Designing a minibinder against translation initiation factor IF-3

The target is translation initiation factor IF-3 from Pseudomonadota, possibly a single domain of it: MLITFNKSVKPTNSSSQVNNNSQGNNNFFRINEQIKASEVRVIDSLGQMLGVMSVSEGIKKAQEVNLDLIEVSPNANPPVCKISNFGKMKYEIQKKASDAKKKQKVVDVKEVKMSINIGKGDYDTKIRHTKEFIEKGNKVKISIKMKGREITHRDIAEKMMQNILDDTVGFSKPEINPRLEGSQIVVVLVKK

The starting minibinder is: QRYTKAEMREMILEAMRDNFKAAIRKLLKEDDGGDDGDVSDDEVREIAQPFIDEFNEALRAID

The two are predicted to dock like this:
């Protein structure tokens, strides 16, 4: 008796494929009525060459199998079209492109070392280098070295780490939160 | 003005490679907020190649 729930799911939502009108210049590929050539070479959904025909004949053939006529080679003469599911093709390409970006984000980790007694000028230089590394797509490991005077210097080093986070928040975020490692406090920063 | 079938097939494939590369660059810009410069032309070509290979089979039927 759950069919009555579907009464409120009217096909009146914009399932009309808002992209049925002439798609602007932002189309991924031209499809169907967007194809401006008069004749096209058509490859069917099974990968068989159907030959050269008018665009309207190509569109008709695609409609007979509920697929799209996709202009995959607009600069060929005549342009080459494929009868295929446009949404599926676009999705597969988007997925491969996304995977390629993840592969490209394997980057070096640059280390920026600071002593607890660092001077203002050297500190500013190291923050500038951190920004440059992050902007180039690298991760940055920042370490604050404490020399011998452990407890009192820990408080200073922790305050210094907080200042570093405050000074780098505009272009980075921690991948690994600040932590104590032996005689140093470290953080790993990545691009936002 | 008459191309061999092999020459015509290669011309079609080259035009197709160009179109797929452009489409991939466009998707890369949309996916990352307009930044398309990180992926090399060689990697874009590798993304496109499986789609191009599918058409290689169809284009052999011209021969």
């Amino acid at each position: 008796m759950l069919i009555t729930f579907n009464k409120s799911v009217k096909p009146t939502n914009s399932s009309s494929q808002v992209n049925n009108n002439s798609q602007g210049n932002n189309n991924f590929f031209r499809i169907n009525e967007q194809i401006k050539a008069s004749e096209v070479r058509v490859i069917d959904s099974l990968g068989q060459m159907l030959g050269v025909m008018s665009v309207s004949e190509g569109i008709k053939k695609a409609q007979e199998v509920n697929l799209d006529l996709i202009e995959v080679s607009p600069n060929a003469n005549p342009p080459v079209c494929k009868i295929s599911n446009f949404g599926k093709m676009k999705y597969e390409i988007q997925k491969k492109a996304s995977d390629a970006k993840k592969k490209q984000k394997v980057v070096d980790v640059k280390e920026v070392k600071m002593s607890i007694n660092i001077g203002k000028g050297d500190y500013d230089t190291k923050i500038r280098h951190t920004k440059e590394f992050i902007e180039k797509g690298n991760k940055v490991k920042i370490s604050i070295k404490m020399k011998g005077r452990e407890i009192t210097h820990r408080d200073i080093a922790e305050k210094m780490m907080q200042n570093i986070l405050d000074d780098t928040v505009g272009f980075s975020k921690p991948e690994i939160n600040p932590r104590l490692e032996g005689s140093q406090i470290v953080v790993v920063l990545v691009k936002k | 003005q008459r191309y061999t079938k092999a020459e015509m097939r290669e011309m079609i494939l080259e035009a197709m490679r160009d179109n797929f590369k452009a489409a991939i660059r466009k998707l890369l810009k949309e996916d990352d907020g307009g930044d398309d410069g990180d992926v090399s032309d060689d990697e874009v070509r590798e993304i496109a190649q499986p789609f191009i290979d599918e058409f290689n089979e169809a284009l052999r039927a011209i021969d």

All structures and binding effects here come from computation and would need experiments to confirm them.

Trial 1 makes F20V + F55G + A61M in the starting design, our first baseline. In binder helix 1, F20 rests against target F29 and I93. In helix 2, F55 meets target I43, V72 and K82, while A61 grazes target M49. Does predicted binding go up, go down or stay flat?

Result: Down, sharply. The variant cannot be placed reliably on the target. Removing two aromatic rings probably strips away much of the hydrophobic contact, though no single swap can be blamed.

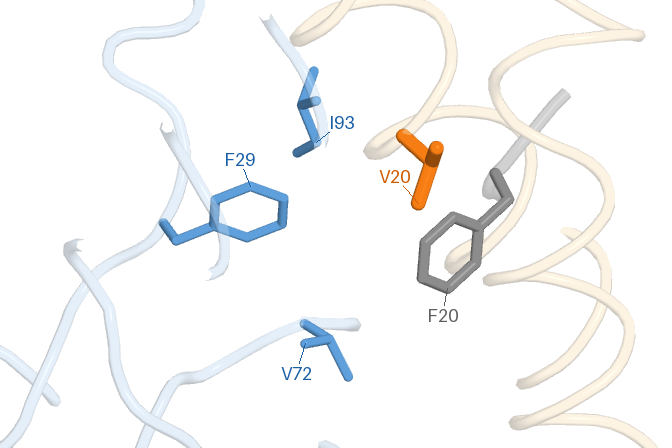
F20V, with the old side chain in gray, the new one in orange, and target F29, V72 and I93 in blue. Each close-up shows one of several predicted models, with close polar atoms joined by dashes; the discussion ignores those that don't recur across predictions.

Trial 2 is I47Y. The binder's I47, in helix 2, lies against target K96 and A100. Would predicted binding suffer?

Result: Yes, badly, and no dependable bound arrangement emerges. A long ring with a polar tip may not fit where the compact isoleucine meets the target helix.

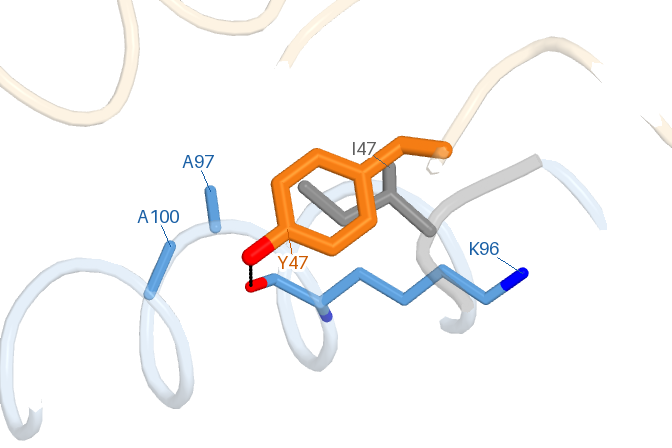
I47Y beside target K96, A97 and A100.

Trial 3, E54D, shortens a helix 2 side chain that forms a salt bridge with target K82. Is this variant predicted to bind more strongly than the baseline?

Result: No, about equally, so the swap is not kept. D54 has no lasting target contact, and binder E43 loses target A100. The salt bridge seems dispensable here, at least while the residue stays acidic.

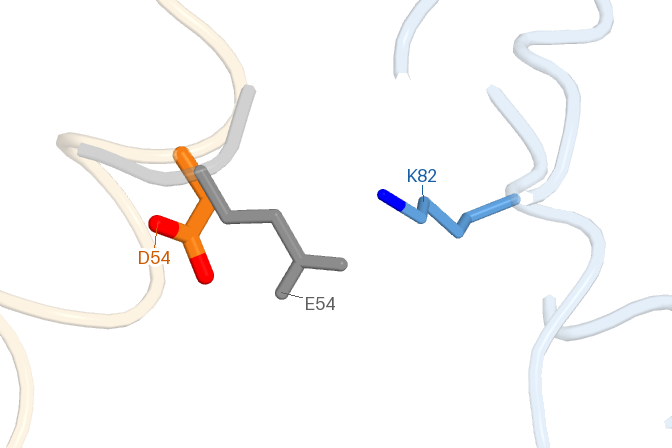
E54D with target K82.

Trial 4 combines I12Q + D31Y + D32E. In helix 1, I12 touches target V80. In the binder's loop, D31 brushes target S98 and K101, and D32 forms a salt bridge with that lysine. Is the set positive, negative or null for predicted affinity?

Result: Strongly negative, most likely. The binder's placement becomes uncertain. A polar glutamine may suit the target's valine poorly, but either loop swap could also be responsible.

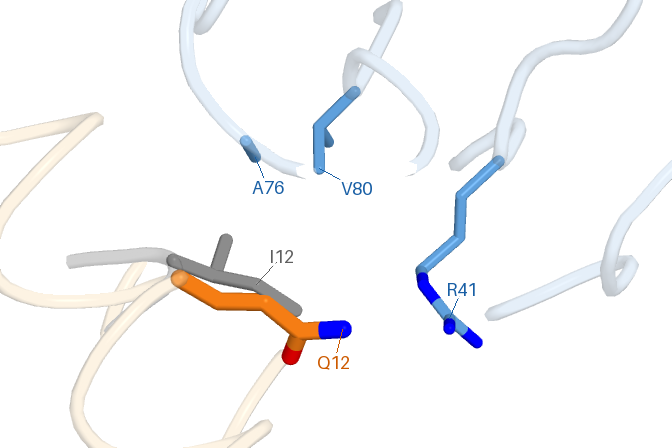
I12Q near target R41, A76 and V80, with the variant laid onto the earlier design's pose.

Trial 5 is M16W, at a helix 1 position that sits against V72 and S73 on a target strand. Is the modelled binding weaker or stronger?

Result: Weaker, with no clear docking position. A flexible methionine can plausibly follow this surface where a rigid, bulky tryptophan cannot.

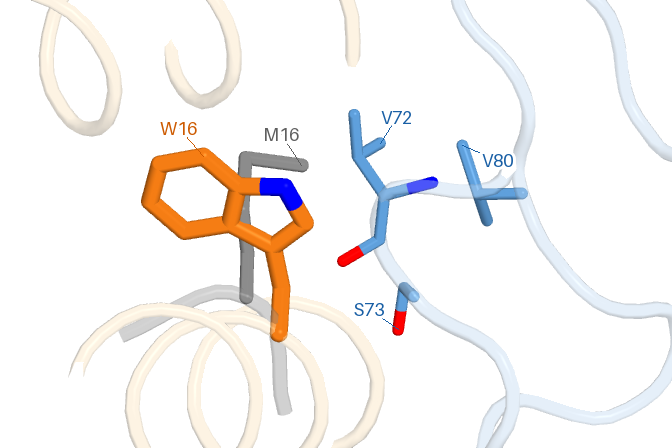
M16W with target V72, S73 and V80.

Trial 6 is L27A. This helix 1 leucine contacts target F28, I93 and Q94. Up, down or flat: where does predicted binding go?

Result: Up, by a lot, and L27A joins the baseline. A27 still touches target F28 and Q94, though not I93. Binder K26 gains target F28, while binder E43 loses target A100. The leucine may have been crowding the site, so that a smaller side chain lets the helix settle better.

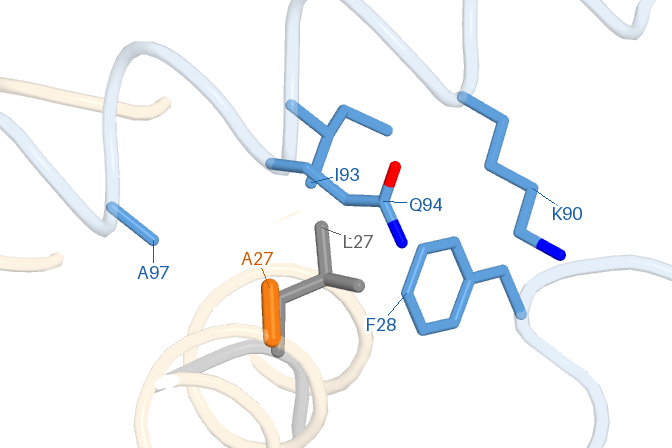
L27A among target F28, K90, I93, Q94 and A97.

Trial 7 makes A23I + K26I + E30L, all in helix 1. A23 nestles against target F28, F29 and I93. K26 touches target F28 and hydrogen-bonds to the backbone of target N27, and E30 skims target N26, F28 and Q94. Would binding be expected to suffer?

Result: Yes, severely, and the binder finds no convincing seat. One possible cause is that a branched isoleucine overfills the space around position 23, although the swaps are not tested separately.

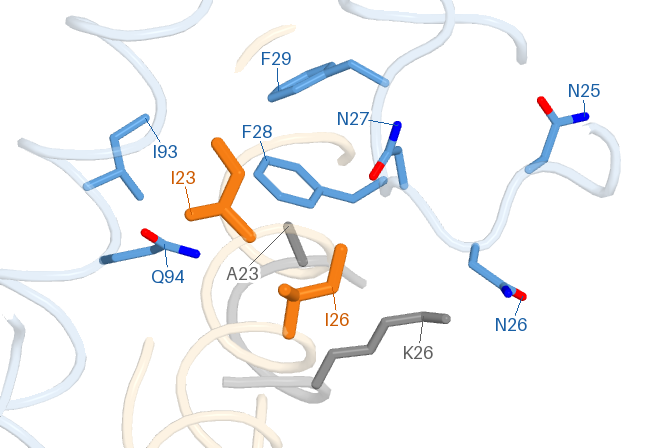
A23I + K26I with target residues including N27, F28, F29 and I93.

Trial 8 makes A15D + A22R + I24L, also in helix 1. A15 touches target N75, A22 has no consistent partner, and I24 only just reaches target I93 and A97. Is this a stronger predicted binder than the baseline?

Result: Yes, stronger, and all three swaps are carried forward alongside L27A. D15 hydrogen-bonds to target S73 and N75, including the backbone of N75. R22 hydrogen-bonds to the backbone of target F28, and L24 settles against target I93. Binder M16 gains target V80 but loses a backbone hydrogen bond to target S73. Aspartate accepts hydrogen bonds and arginine donates them, which plausibly suits these polar groups, but the credit belongs to the set.

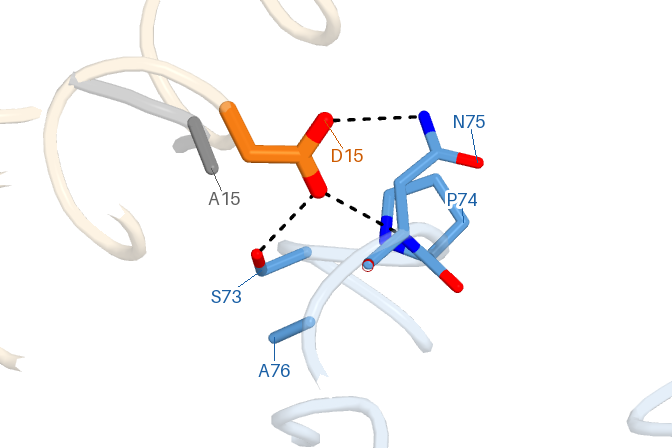
A15D beside target S73, P74, N75 and A76.

Trial 9 is K26I + V39Q + A58P. Binder K26 lies along target N26, N27 and F28, the loop residue V39 grazes target A100 and Q104, and A58 in helix 2 touches target I43. Would you rate the predicted effect on affinity as positive, negative or null?

Result: Null, most likely, and the baseline stays. I26 keeps only target F28, Q39 hydrogen-bonds to target Q104, and P58 adds target G47. Binder I47 loses target K96. Gains and losses may cancel, and the tolerance of K26I here hints that it was not the sole problem in trial 7.

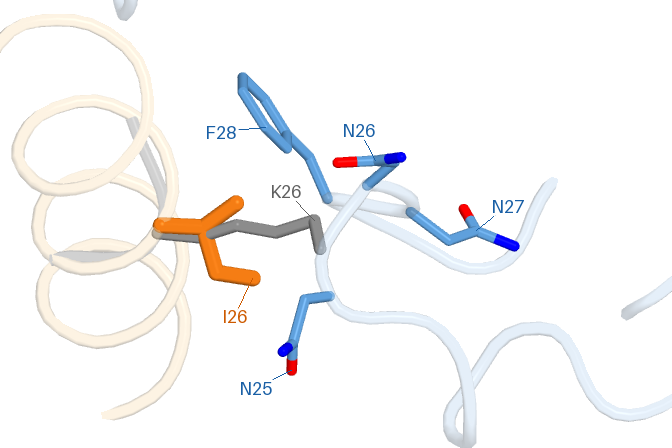
K26I with target N25, N26, N27 and F28.

Trial 10 is D15S + V39L + S40D. Binder D15 hydrogen-bonds to target S73 and N75. In the loop, V39 lightly brushes target A100 and Q104, and S40 has no regular contact. Weaker or stronger: what is the prediction?

Result: Much weaker. S15 keeps the bonds to target S73 and the N75 backbone but loses the one to the N75 side chain, while the loop swaps add no contacts. Binder I12 and L24 gain contacts, but M16 loses target V80 and F20 loses target V72 and M89. Serine may hold helix 1 less precisely than aspartate, though the loop swaps could contribute.

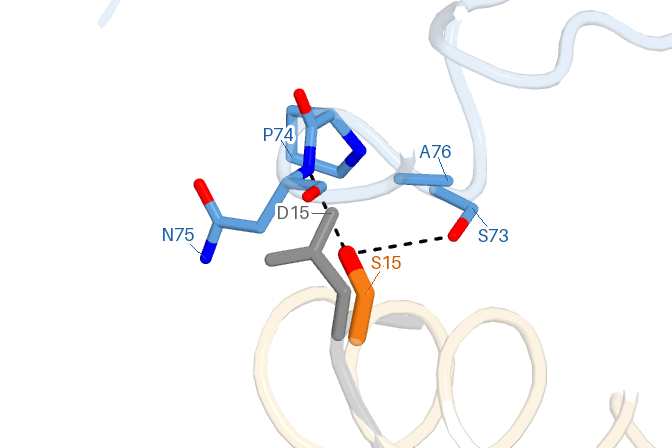
D15S near target S73, P74, N75 and A76.

Trial 11 is S40Y alone, at a binder loop position with no settled target partner. Does computed binding move up, move down or stay flat?

Result: Down, steeply. Y40 reaches target Q104, but binder F20 loses target V72 and M89, and binder K26 loses target N26. Serine just ahead of helix 2 may help shape the start of that helix, a role that could matter more than an added contact.

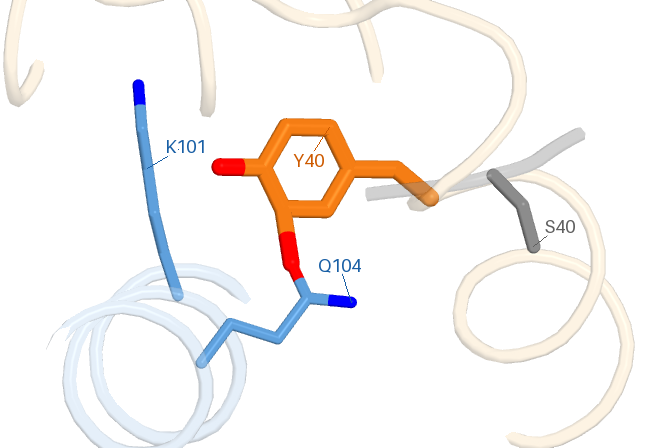
S40Y with target K101 and Q104.

Trial 12 is D15S + D36G + V39L. Binder D15 bonds to target S73 and N75, while in the loop D36 grazes target K101 and V39 grazes target A100 and Q104. Would modelled binding suffer?

Result: Yes, greatly. S15 again loses the bond to the side chain of target N75, G36 has no stable contact, and L39 stays peripheral. Binder I12 gains a backbone hydrogen bond to target S73, but binder M16 and F20 lose the same contacts as in trial 10. The repetition points toward the shared swaps. D15S offers the clearer chemical explanation, yet it is never separated from V39L.

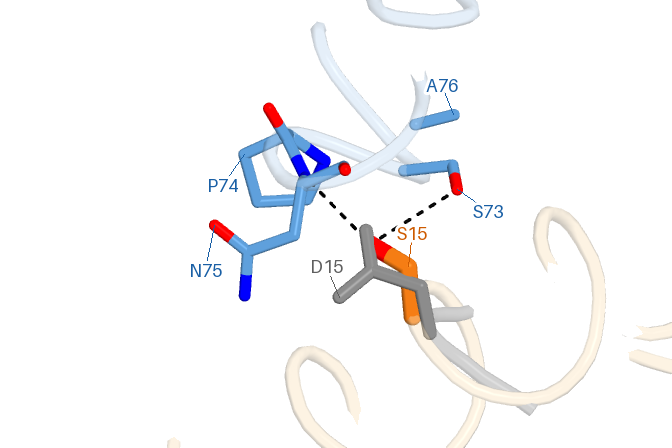
D15S alongside target S73, P74, N75 and A76.

Trial 13 is F20W + E30F + D32Q. In the baseline, binder F20 sits among target F29, V72, M89 and I93, E30 touches target F28, and D32 only skims target K101. Is the variant expected to bind more strongly?

Result: No, more weakly. W20 loses target V72 and F30 makes no sustained contact, although Q32 leans on target K101. Binder L24, K26 and A27 also lose contacts. The larger ring at position 20 may nudge helix 1 out of place, but its effect is not isolated.

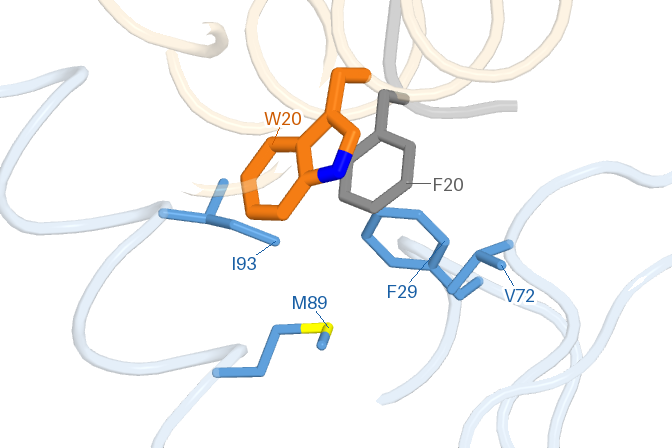
F20W among target F29, V72, M89 and I93.

Trial 14 is K29L, at a helix 1 position that makes no persistent contact with the target. Is it positive, negative or null for computed affinity?

Result: Very negative, most likely. L29 does not engage the target either, and binder L24 trades target I93 for A97. The contacts do not explain so large a drop.

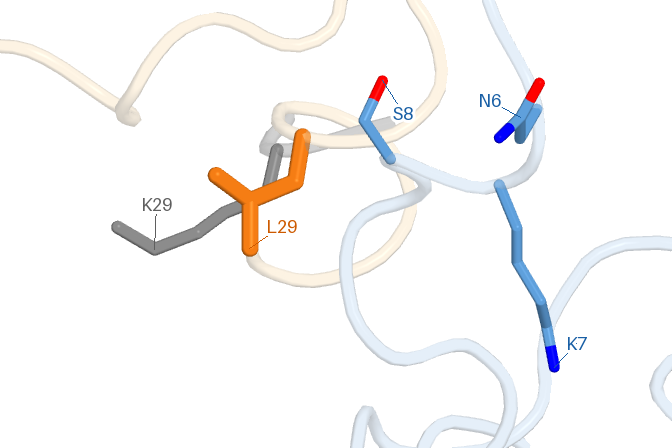
K29L with target N6, K7 and S8.

Trial 15 is D31Q, in the binder's loop, where the aspartate rests against target S98. Is predicted binding weaker or stronger?

Result: Neither, and the baseline is unchanged. Q31 keeps target S98 and adds target K101. This position seems to accept either an acidic or a neutral polar side chain.

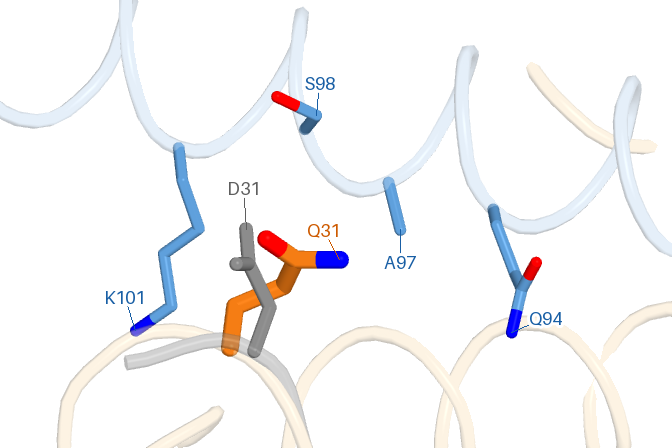
D31Q near target Q94, A97, S98 and K101, with the old binder laid onto the new pose.

Trial 16, E54M, replaces the helix 2 glutamate that pairs with target K82. Is predicted binding up, down or flat?

Result: Far down. M54 has no firm contact and the binder shifts, with F20 losing target F29 and V72, and L24 losing target I93. Aspartate also lost the salt bridge, on an earlier baseline, with little predicted effect. Negative charge or polarity may therefore matter more here than the bridge itself.

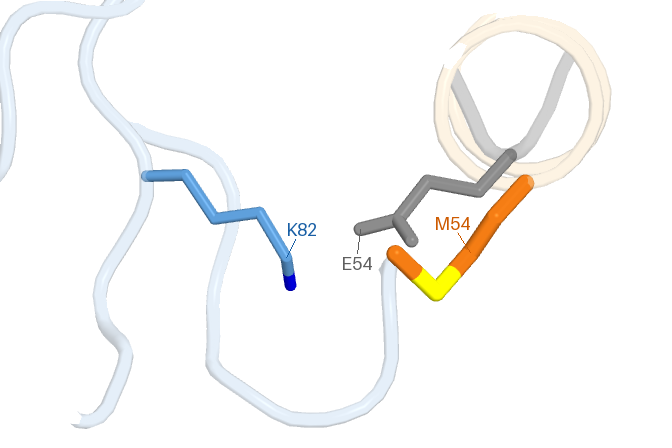
E54M beside target K82.

The best design overall comes from trial 8. It carries A15D + A22R + I24L + L27A, has a confidently modelled interface, and is predicted to bind far better than the start.

Its sequence is: QRYTKAEMREMILEDMRDNFKRALRKALKEDDGGDDGDVSDDEVREIAQPFIDEFNEALRAID

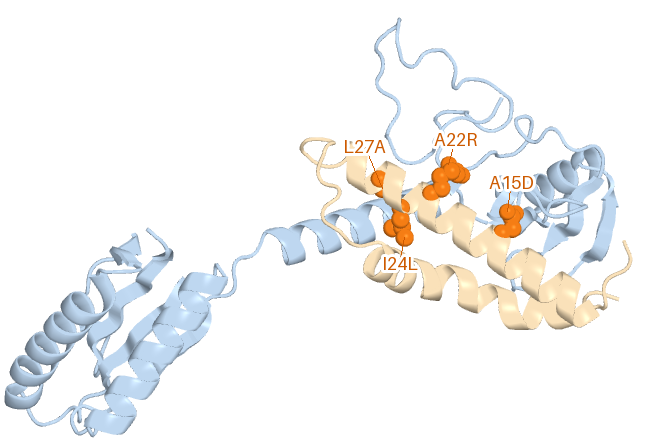
The whole final complex, with the target in pale blue, the binder in pale orange and the side chains that differ from the start as orange spheres.

For this target, the predictions favor a hydrophobic face of well-fitted side chains across both binder helices. In helix 1, I12 and M16 cover the target strands around V72 and V80, and F20 sits among target F29, V72, M89 and I93. In helix 2, I47 and F51 meet the target helix around K96, and F55 lies against target I43, V72 and K82. The clearest single gain comes from a small residue at binder position 27, and alanine may be preferable at 23 too. Binder D15, R22 and L24 are favored as a group, supplying hydrogen bonds to target S73, N75 and F28 and a hydrophobic contact with target I93. Binder position 54, facing target K82, appears best kept acidic.

The predictions disfavor tryptophan at binder position 16, tyrosine at 40 or 47, leucine at 29 and methionine at 54. They also disfavor the combinations that remove the rings of binder F20 and F55, make I12 polar, enlarge A23 or pair D15S with V39L. Extra contacts from the binder's loop bring no predicted gain in these trials, so the fit of the two helices deserves attention first.